Editing a minibinder against Csm2

The target is the bacterial CRISPR system Cms protein Csm2.

Target sequence: MNEVKERLEKLKKLSELKEEDFAIPKRGIAYKIAYDFSQGKRKITISQLRKIFSEILSTCEEAERDLVQARRKKVLIYPKIYYATGRGLIPLEFSKILETILDKVEDKEDFEKLKDFMMALVAYFTAFEKGEERYERF

Starting binder sequence: SELEFFEAFLLDMVELAEEIGTPDAYKSALKIMSSLSIALAKKKNKSELIKKFRKKAKKLLKKAEKKEAKQ

The two are predicted to dock like this:
Amino acid sequence: MNEVKERLEKLKKLSELKEEDFAIPKRGIAYKIAYDFSQGKRKITISQLRKIFSEILSTCEEAERDLVQARRKKVLIYPKIYYATGRGLIPLEFSKILETILDKVEDKEDFEKLKDFMMALVAYFTAFEKGEERYERF
Amino acid sequence: SELEFFEAFLLDMVELAEEIGTPDAYKSALKIMSSLSIALAKKKNKSELIKKFRKKAKKLLKKAEKKEAKQ
């Protein structure tokens, strides 16, 4: 996780991130986060992520219509993330990673990248949670 | 295997886009699939995977267009 945090902190804006930097299997940031938080005591399930993901997605869609409102909605995501941590739904380390990502989101291109990143992240969490059992039937 | 896991990821991208059900969700999934296809094409011995990936992406695009037409 230190490598992932360093890669994210080096970004000035989230739009600098290419899909191959986050979505590629094994080396991508989204893969690494989902793998790490699908293991052991820090395991996060899709249902625990669903509310946060829906809020982020709604905010990204707002940015297509009204960037100023999207920025306001983004600011309101921060306390919701830490509320989930306080309820024990997600680990503090994961909340800090999301905060770092959100801090890099300012312009329309950043919100577009945030949407793509979250799509890849949730898909990898799903793949790890359901495991290869889905595959082995085919 | 790595191929089987990548196919699971692709299916999960499709399922997530279908769950959300908006044209933007399908477009995001297609963008990620397309960019990954280009990145993987730079690596030898991945051409068969890329062909399967593109076929699934085309099917997803057709579903997205049908959803837009019904809206």

All structures and binding outcomes here are computed predictions rather than measurements.

Trial 1. Isoleucine in place of Glu2, with phenylalanine in place of Lys43, is a predicted loss for binding. Glu2, at the start of the binder's first helix, only grazes the target's Lys26, while Lys43 sits in a loop near the like-charged target Arg27. Removing that repulsion might seem helpful, but the variant has no reliable placement on the target, so its contacts cannot explain the loss.

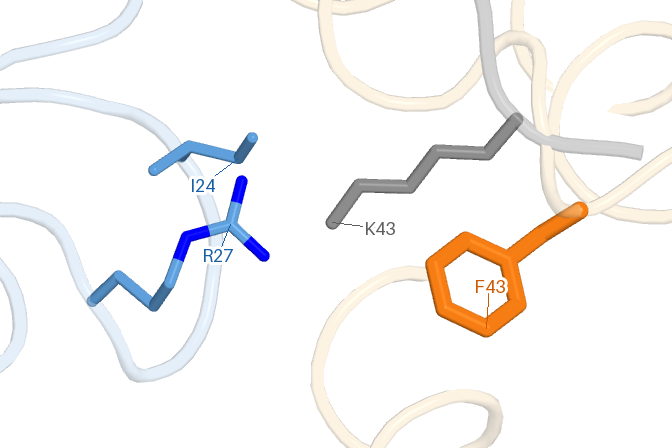
Phenylalanine in place of Lys43, overlaid on the earlier pose near target Ile24 and Arg27, with the old side chain gray, the new one orange and target residues blue. Dashes in these pictures mark polar contacts in a single prediction; the text follows the consensus of the predictions, so the two can differ.

Trial 2. The sequence containing isoleucine in place of Glu4 and leucine in place of Ala25 is predicted to bind more loosely than the running best. Glu4 has no consistent target partner, and Ala25, in the second helix, just brushes target Met119. The variant's position is uncertain. Leucine may be too bulky here, though the edits cannot be judged separately.

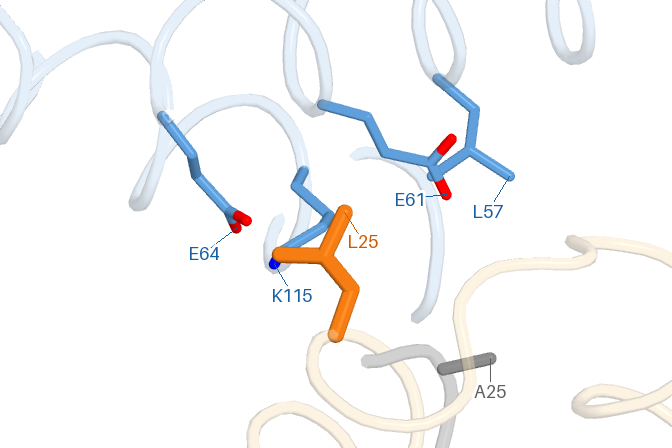
Leucine in place of Ala25, overlaid on the earlier pose with target Leu57, Glu61, Glu64 and Lys115.

Trial 3. Put simply, aspartate in place of Phe5 and tyrosine in place of Lys31 are expected to make this binder stick less tightly. Phe5 nestles among the target's Tyr31, Tyr124, Ala127 and Phe128, a largely aromatic patch that should suit a carboxylate poorly. Lys31 forms salt bridges with target Glu112 and Asp116, although it also lies near target Lys113. No dependable complex emerges, and either edit could contribute.

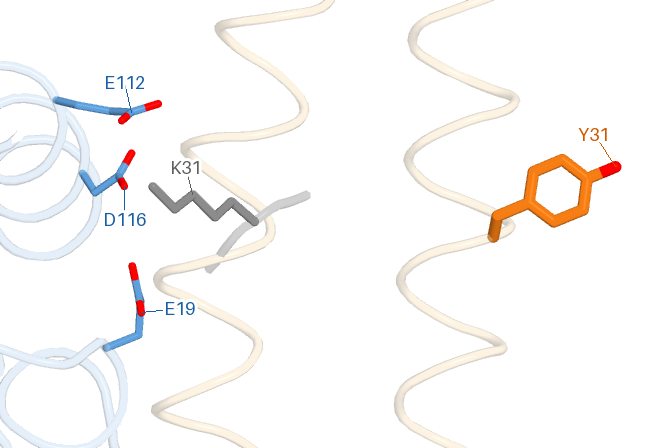
Tyrosine in place of Lys31, overlaid on the earlier pose with target Glu19, Glu112 and Asp116.

Trial 4. Carrying isoleucine in place of Ala8 and lysine in place of Phe9, the binder is impaired in predicted binding relative to the running best. Ala8 is peripheral, skimming target Arg134 and Tyr135, whereas Phe9 lies against target Ala120, Ala123 and Tyr124. The new pose is unreliable, but burying a charge on that nonpolar surface seems the likelier problem.

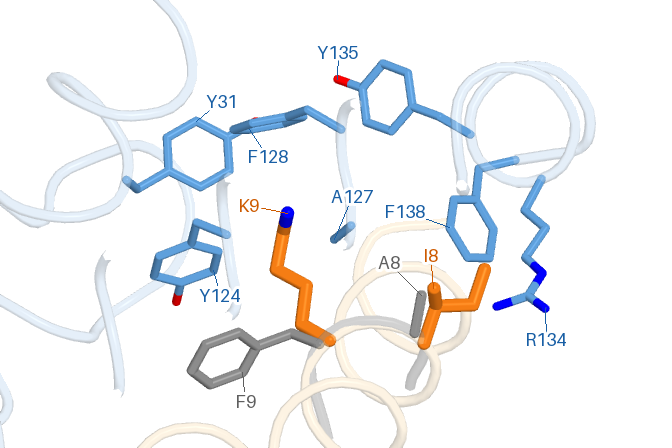
Lysine in place of Phe9 and isoleucine in place of Ala8, with target residues including Tyr124, Ala127, Phe128 and Arg134.

Trial 5. In comparison to the running best, the binder with glutamine in place of Glu7 and arginine in place of Leu11 shows a loss of predicted affinity. Neither original residue keeps in touch with the target, and the variant cannot be placed with confidence, so contacts offer no explanation. The starting design remains the running best.

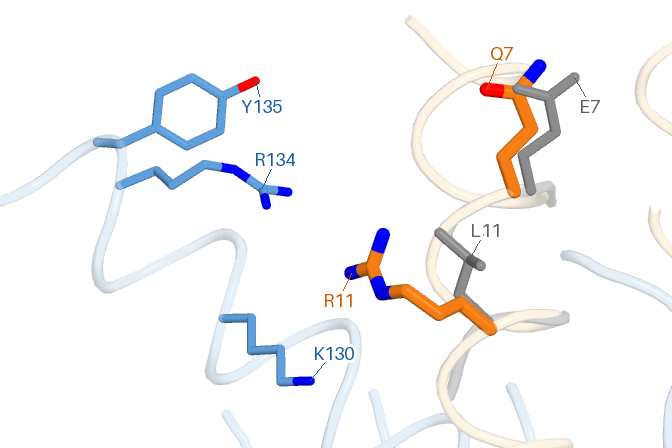
Arginine in place of Leu11 and glutamine in place of Glu7, with target Lys130, Arg134 and Tyr135.

Trial 6. Leucine in place of Met13, with aspartate in place of Glu15, is a large predicted gain for binding. Leu13 covers target Met119 and Ala123 just as methionine does, while the shorter Asp15 gives up the salt bridge to target Lys130. Elsewhere, binder Lys31 settles against target Glu19, and binder Asp24, Lys31 and Lys43 are no longer close to the like-charged target Glu61, Lys113 and Arg27, respectively. Perhaps the less flexible leucine seats the helix better, but neither edit is tested alone. Both are carried forward.

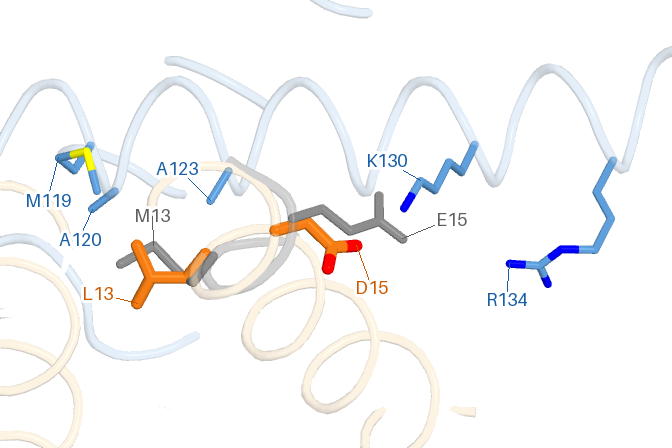
Leucine in place of Met13 and aspartate in place of Glu15, with target Met119, Ala120, Ala123, Lys130 and Arg134.

Trial 7. The sequence containing isoleucine in place of Ala8 and serine in place of Asp24 is predicted to bind much more tightly than the running best. Ile8 turns alanine's glancing touch on target Ala127 into real packing. In the second helix, Asp24 hardly reaches target Glu64 and Lys115, whereas Ser24 hydrogen bonds to both. A neutral hydroxyl can donate and accept hydrogen bonds, which plausibly suits this mix of charges. Either edit may supply the gain, and both join the running best. The result also points toward Lys9 as the trouble in trial 4.

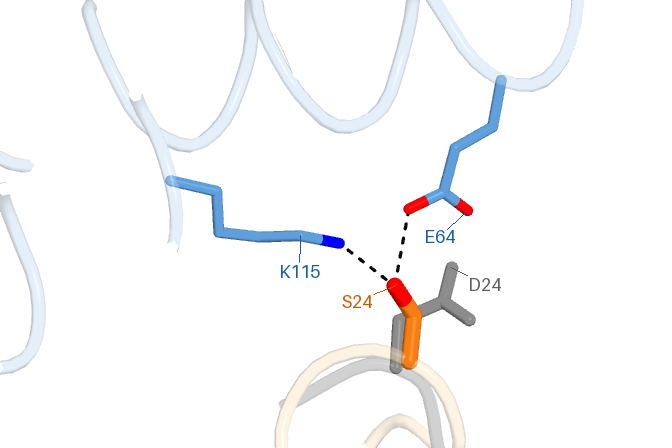
Serine in place of Asp24, with target Glu64 and Lys115.

Trial 8. Put simply, glutamate in place of Asp12 and leucine in place of Ala17 are expected to make this binder stick far less tightly. Asp12 is well connected, lying against target Ala123 and Thr126, hydrogen bonding to the backbone of target Ala127 and pairing with target Lys130. Ala17 only grazes target Met119. The variant finds no trustworthy pose. Leucine may crowd the space beside Met119, but this pair alone cannot show that.

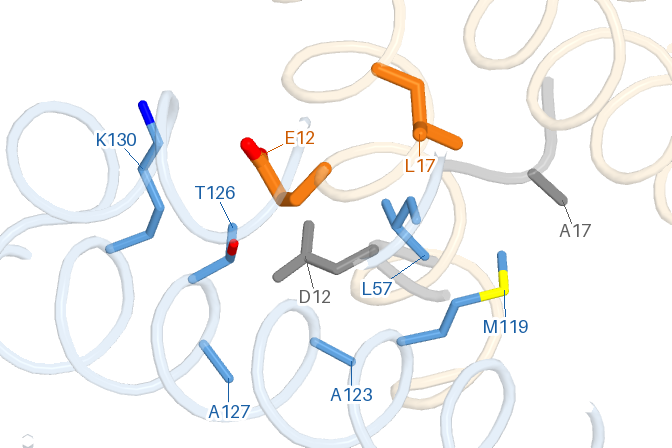
Glutamate in place of Asp12 and leucine in place of Ala17, with target residues including Met119, Ala123, Thr126 and Lys130.

Trial 9. Carrying methionine in place of Ile8 and aspartate in place of the binder's Glu19, the design is greatly impaired in predicted binding relative to the running best. Met8 still meets target Ala127 and also reaches target Lys130, while Asp19 preserves the salt bridge to target Arg50. These contacts do not explain the drop, a reminder that touching more of the target need not mean a better fit.

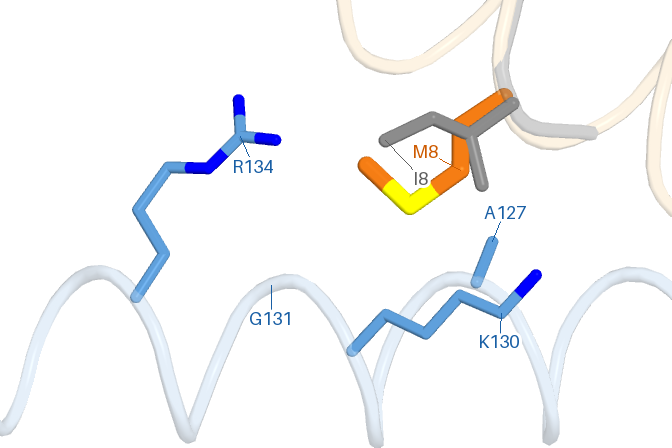
Methionine in place of Ile8, with target Ala127, Lys130, Gly131 and Arg134.

Trial 10. Compared with the running best, the binder with aspartate in place of its Glu19 and leucine in place of Ser28 shows a large loss of predicted affinity. Beforehand, binder Glu19 pairs with target Arg50 and Ser28 hydrogen bonds to target Asp116. Afterward, the binder's placement is uncertain. Leucine cannot make serine's hydrogen bond and adds nonpolar bulk beside a charged group, which may be the cost.

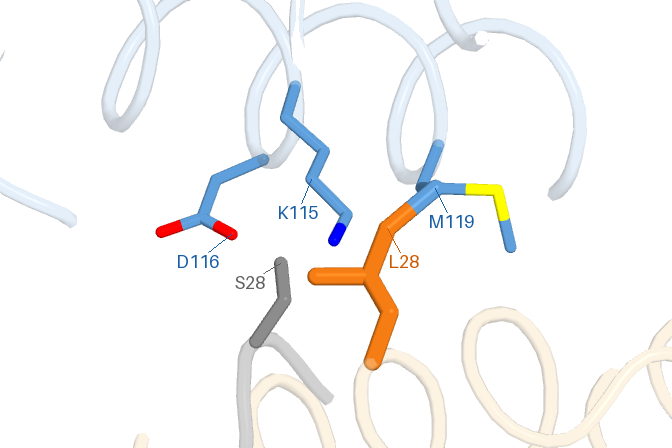
Leucine in place of Ser28, with target Lys115, Asp116 and Met119.

Trial 11. Glycine in place of Phe9, with glutamate in place of Asp12, is a large predicted loss for binding. Gly9 merely skims target Ala123 and Ala127, leaving the surface around target Ala120 and Tyr124 without its ring. Glu12 pairs with target Arg50 instead of Lys130 and loses the backbone hydrogen bond. Binder Glu2 also lets go of target Lys26, and binder Leu36 of target Ala23, despite new contacts from binder Ile8 and Thr22. The missing ring, along with glycine's poor helix preference, probably unsettles the interface.

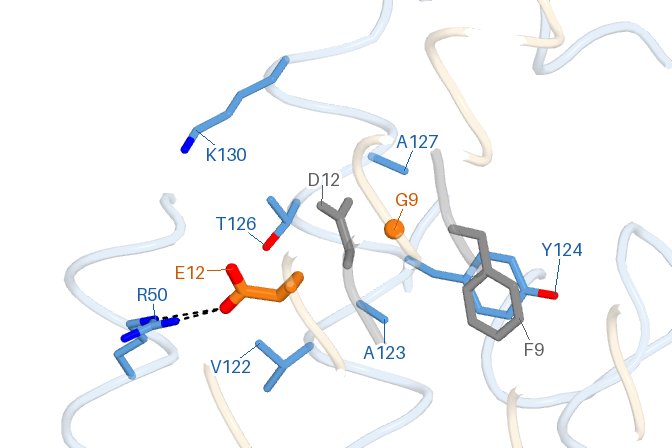
Glutamate in place of Asp12 and glycine in place of Phe9, with target residues including Arg50, Ala123, Tyr124 and Lys130.

Trial 12. The sequence containing aspartate in place of the binder's Glu19 and asparagine in place of Lys31 is predicted to bind about as tightly as the running best. Asp19 loses the salt bridge to target Arg50 this time. Asn31 trades lysine's packing and its salt bridge with target Asp116 for hydrogen bonds to target Glu19 and Asp116, and nearby binder Ser24, Ser28 and Ile32 pick up packing. The running best stays. Since Asp19 is tolerated here, Met8 and Leu28 become the likelier causes of the losses in trials 9 and 10.

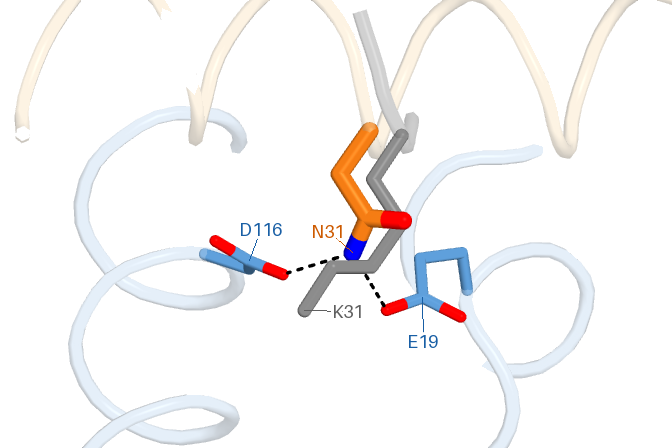
Asparagine in place of Lys31, with target Glu19 and Asp116.

Trial 13. Put simply, tyrosine in place of Leu16 and valine in place of Ala25 are expected to make this binder stick far less tightly. Leu16 fits among target Phe53, Met119 and Val122, but Tyr16 loses Phe53. Val25 presses more closely on target Met119 than alanine does, while binder Glu2 and Leu40 lose packing with target Lys26 and Ile24. Tyrosine may be the wrong shape for this hydrophobic site, though enlarging Ala25 also accompanies the loss in trial 2.

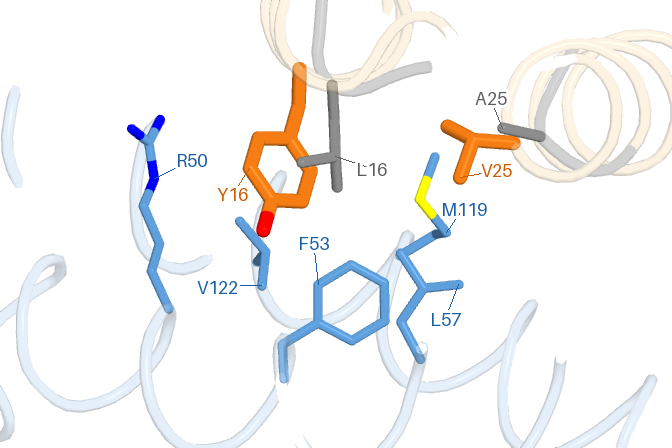
Tyrosine in place of Leu16 and valine in place of Ala25, with target Arg50, Phe53, Leu57, Met119 and Val122.

Trial 14. Carrying glutamine in place of Glu4 and asparagine in place of Lys31, the binder is essentially unchanged in predicted binding. Gln4 gives up only a faint touch on target Arg134. Asn31 again hydrogen bonds to target Glu19 and Asp116, suggesting that a neutral donor can stand in for lysine at this acidic patch. Neither edit is kept.

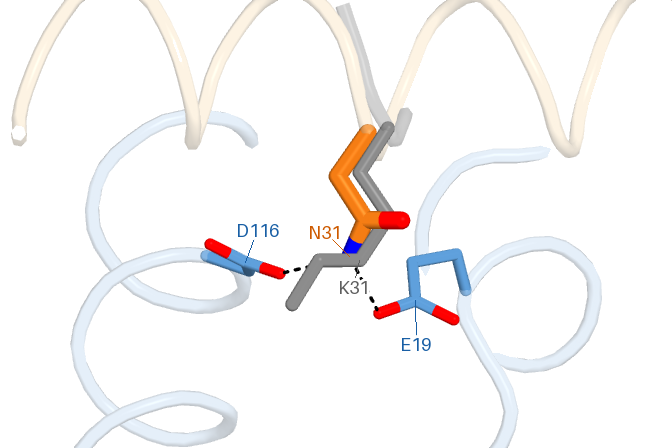
Asparagine in place of Lys31, beside target Glu19 and Asp116.

Trial 15. In comparison to the running best, the binder with leucine in place of Phe5 and glutamate in place of Asp12 shows no real change in predicted affinity. Leu5 loses target Tyr124 but retains target Tyr31, Ala127 and Phe128, so an aromatic ring appears optional. Glu12 keeps target Ala123, Thr126 and the Lys130 salt bridge, without the backbone hydrogen bond. The running best stays, and this tolerance of Glu12 shifts suspicion to Leu17 in trial 8 and Gly9 in trial 11.

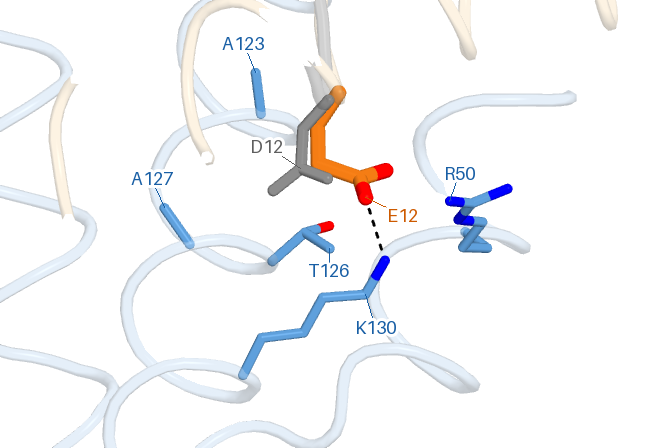
Glutamate in place of Asp12, with target Arg50, Ala123, Thr126, Ala127 and Lys130.

Trial 16. Aspartate in place of Phe5, with tyrosine in place of Phe9, is a large predicted loss for binding. Tyr9 retains phenylalanine's contacts with target Ala120, Ala123 and Tyr124, but Asp5 abandons the aromatic patch and only brushes target Lys26. Binder Glu2 loses its salt bridge to that lysine, and binder Asp12 loses packing with target Ala123 and Lys130. Asp5 is the likelier cause, consistent with trial 3, although the added hydroxyl is not tested alone.

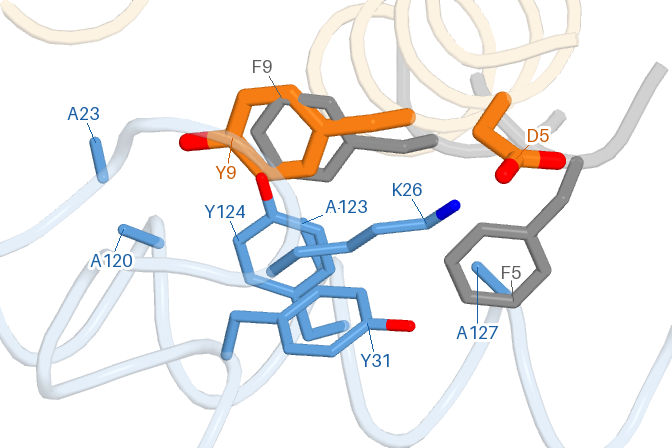
Tyrosine in place of Phe9 and aspartate in place of Phe5, with target residues including Lys26, Tyr31, Ala123 and Tyr124.

The overall best is the design from trial 7, carrying Ile8, Leu13, Asp15 and Ser24. It has a confidently modelled interface and is predicted to bind far better than the starting design.

Final binder sequence: SELEFFEIFLLDLVDLAEEIGTPSAYKSALKIMSSLSIALAKKKNKSELIKKFRKKAKKLLKKAEKKEAKQ

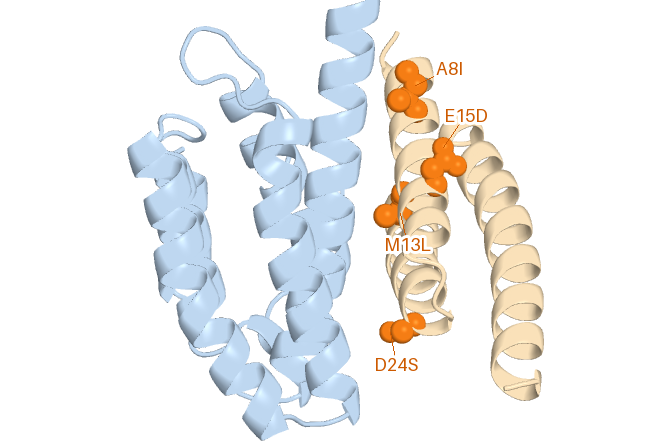
The whole final complex, with the target pale blue, the binder pale orange and the side chains that differ from the start as orange spheres.

For this target, the predictions favor a hydrophobic stripe along the binder's first helix: phenylalanine or leucine at position 5 against the target's aromatic patch, isoleucine at 8 over target Ala127, phenylalanine at 9 by target Tyr124, and leucines at 13 and 16 around target Met119. Binder Phe6, Ile20, Leu36 and Leu40 add nonpolar contacts but are never varied.

Beside that stripe, the predictions favor polar partners: an acid at binder position 12 for target Lys130, serine at 24 for target Glu64 and Lys115, serine at 28 for target Asp116, and lysine or asparagine at 31 for target Glu19 and Asp116. The salt bridges from binder positions 15 and 19 appear dispensable.

The main things to avoid are a charge at binder position 5 or 9, glycine at 9, methionine at 8, tyrosine at 16, and extra bulk at 17, 25 or 28. Every edit comes in a pair, so each of these preferences is an inference.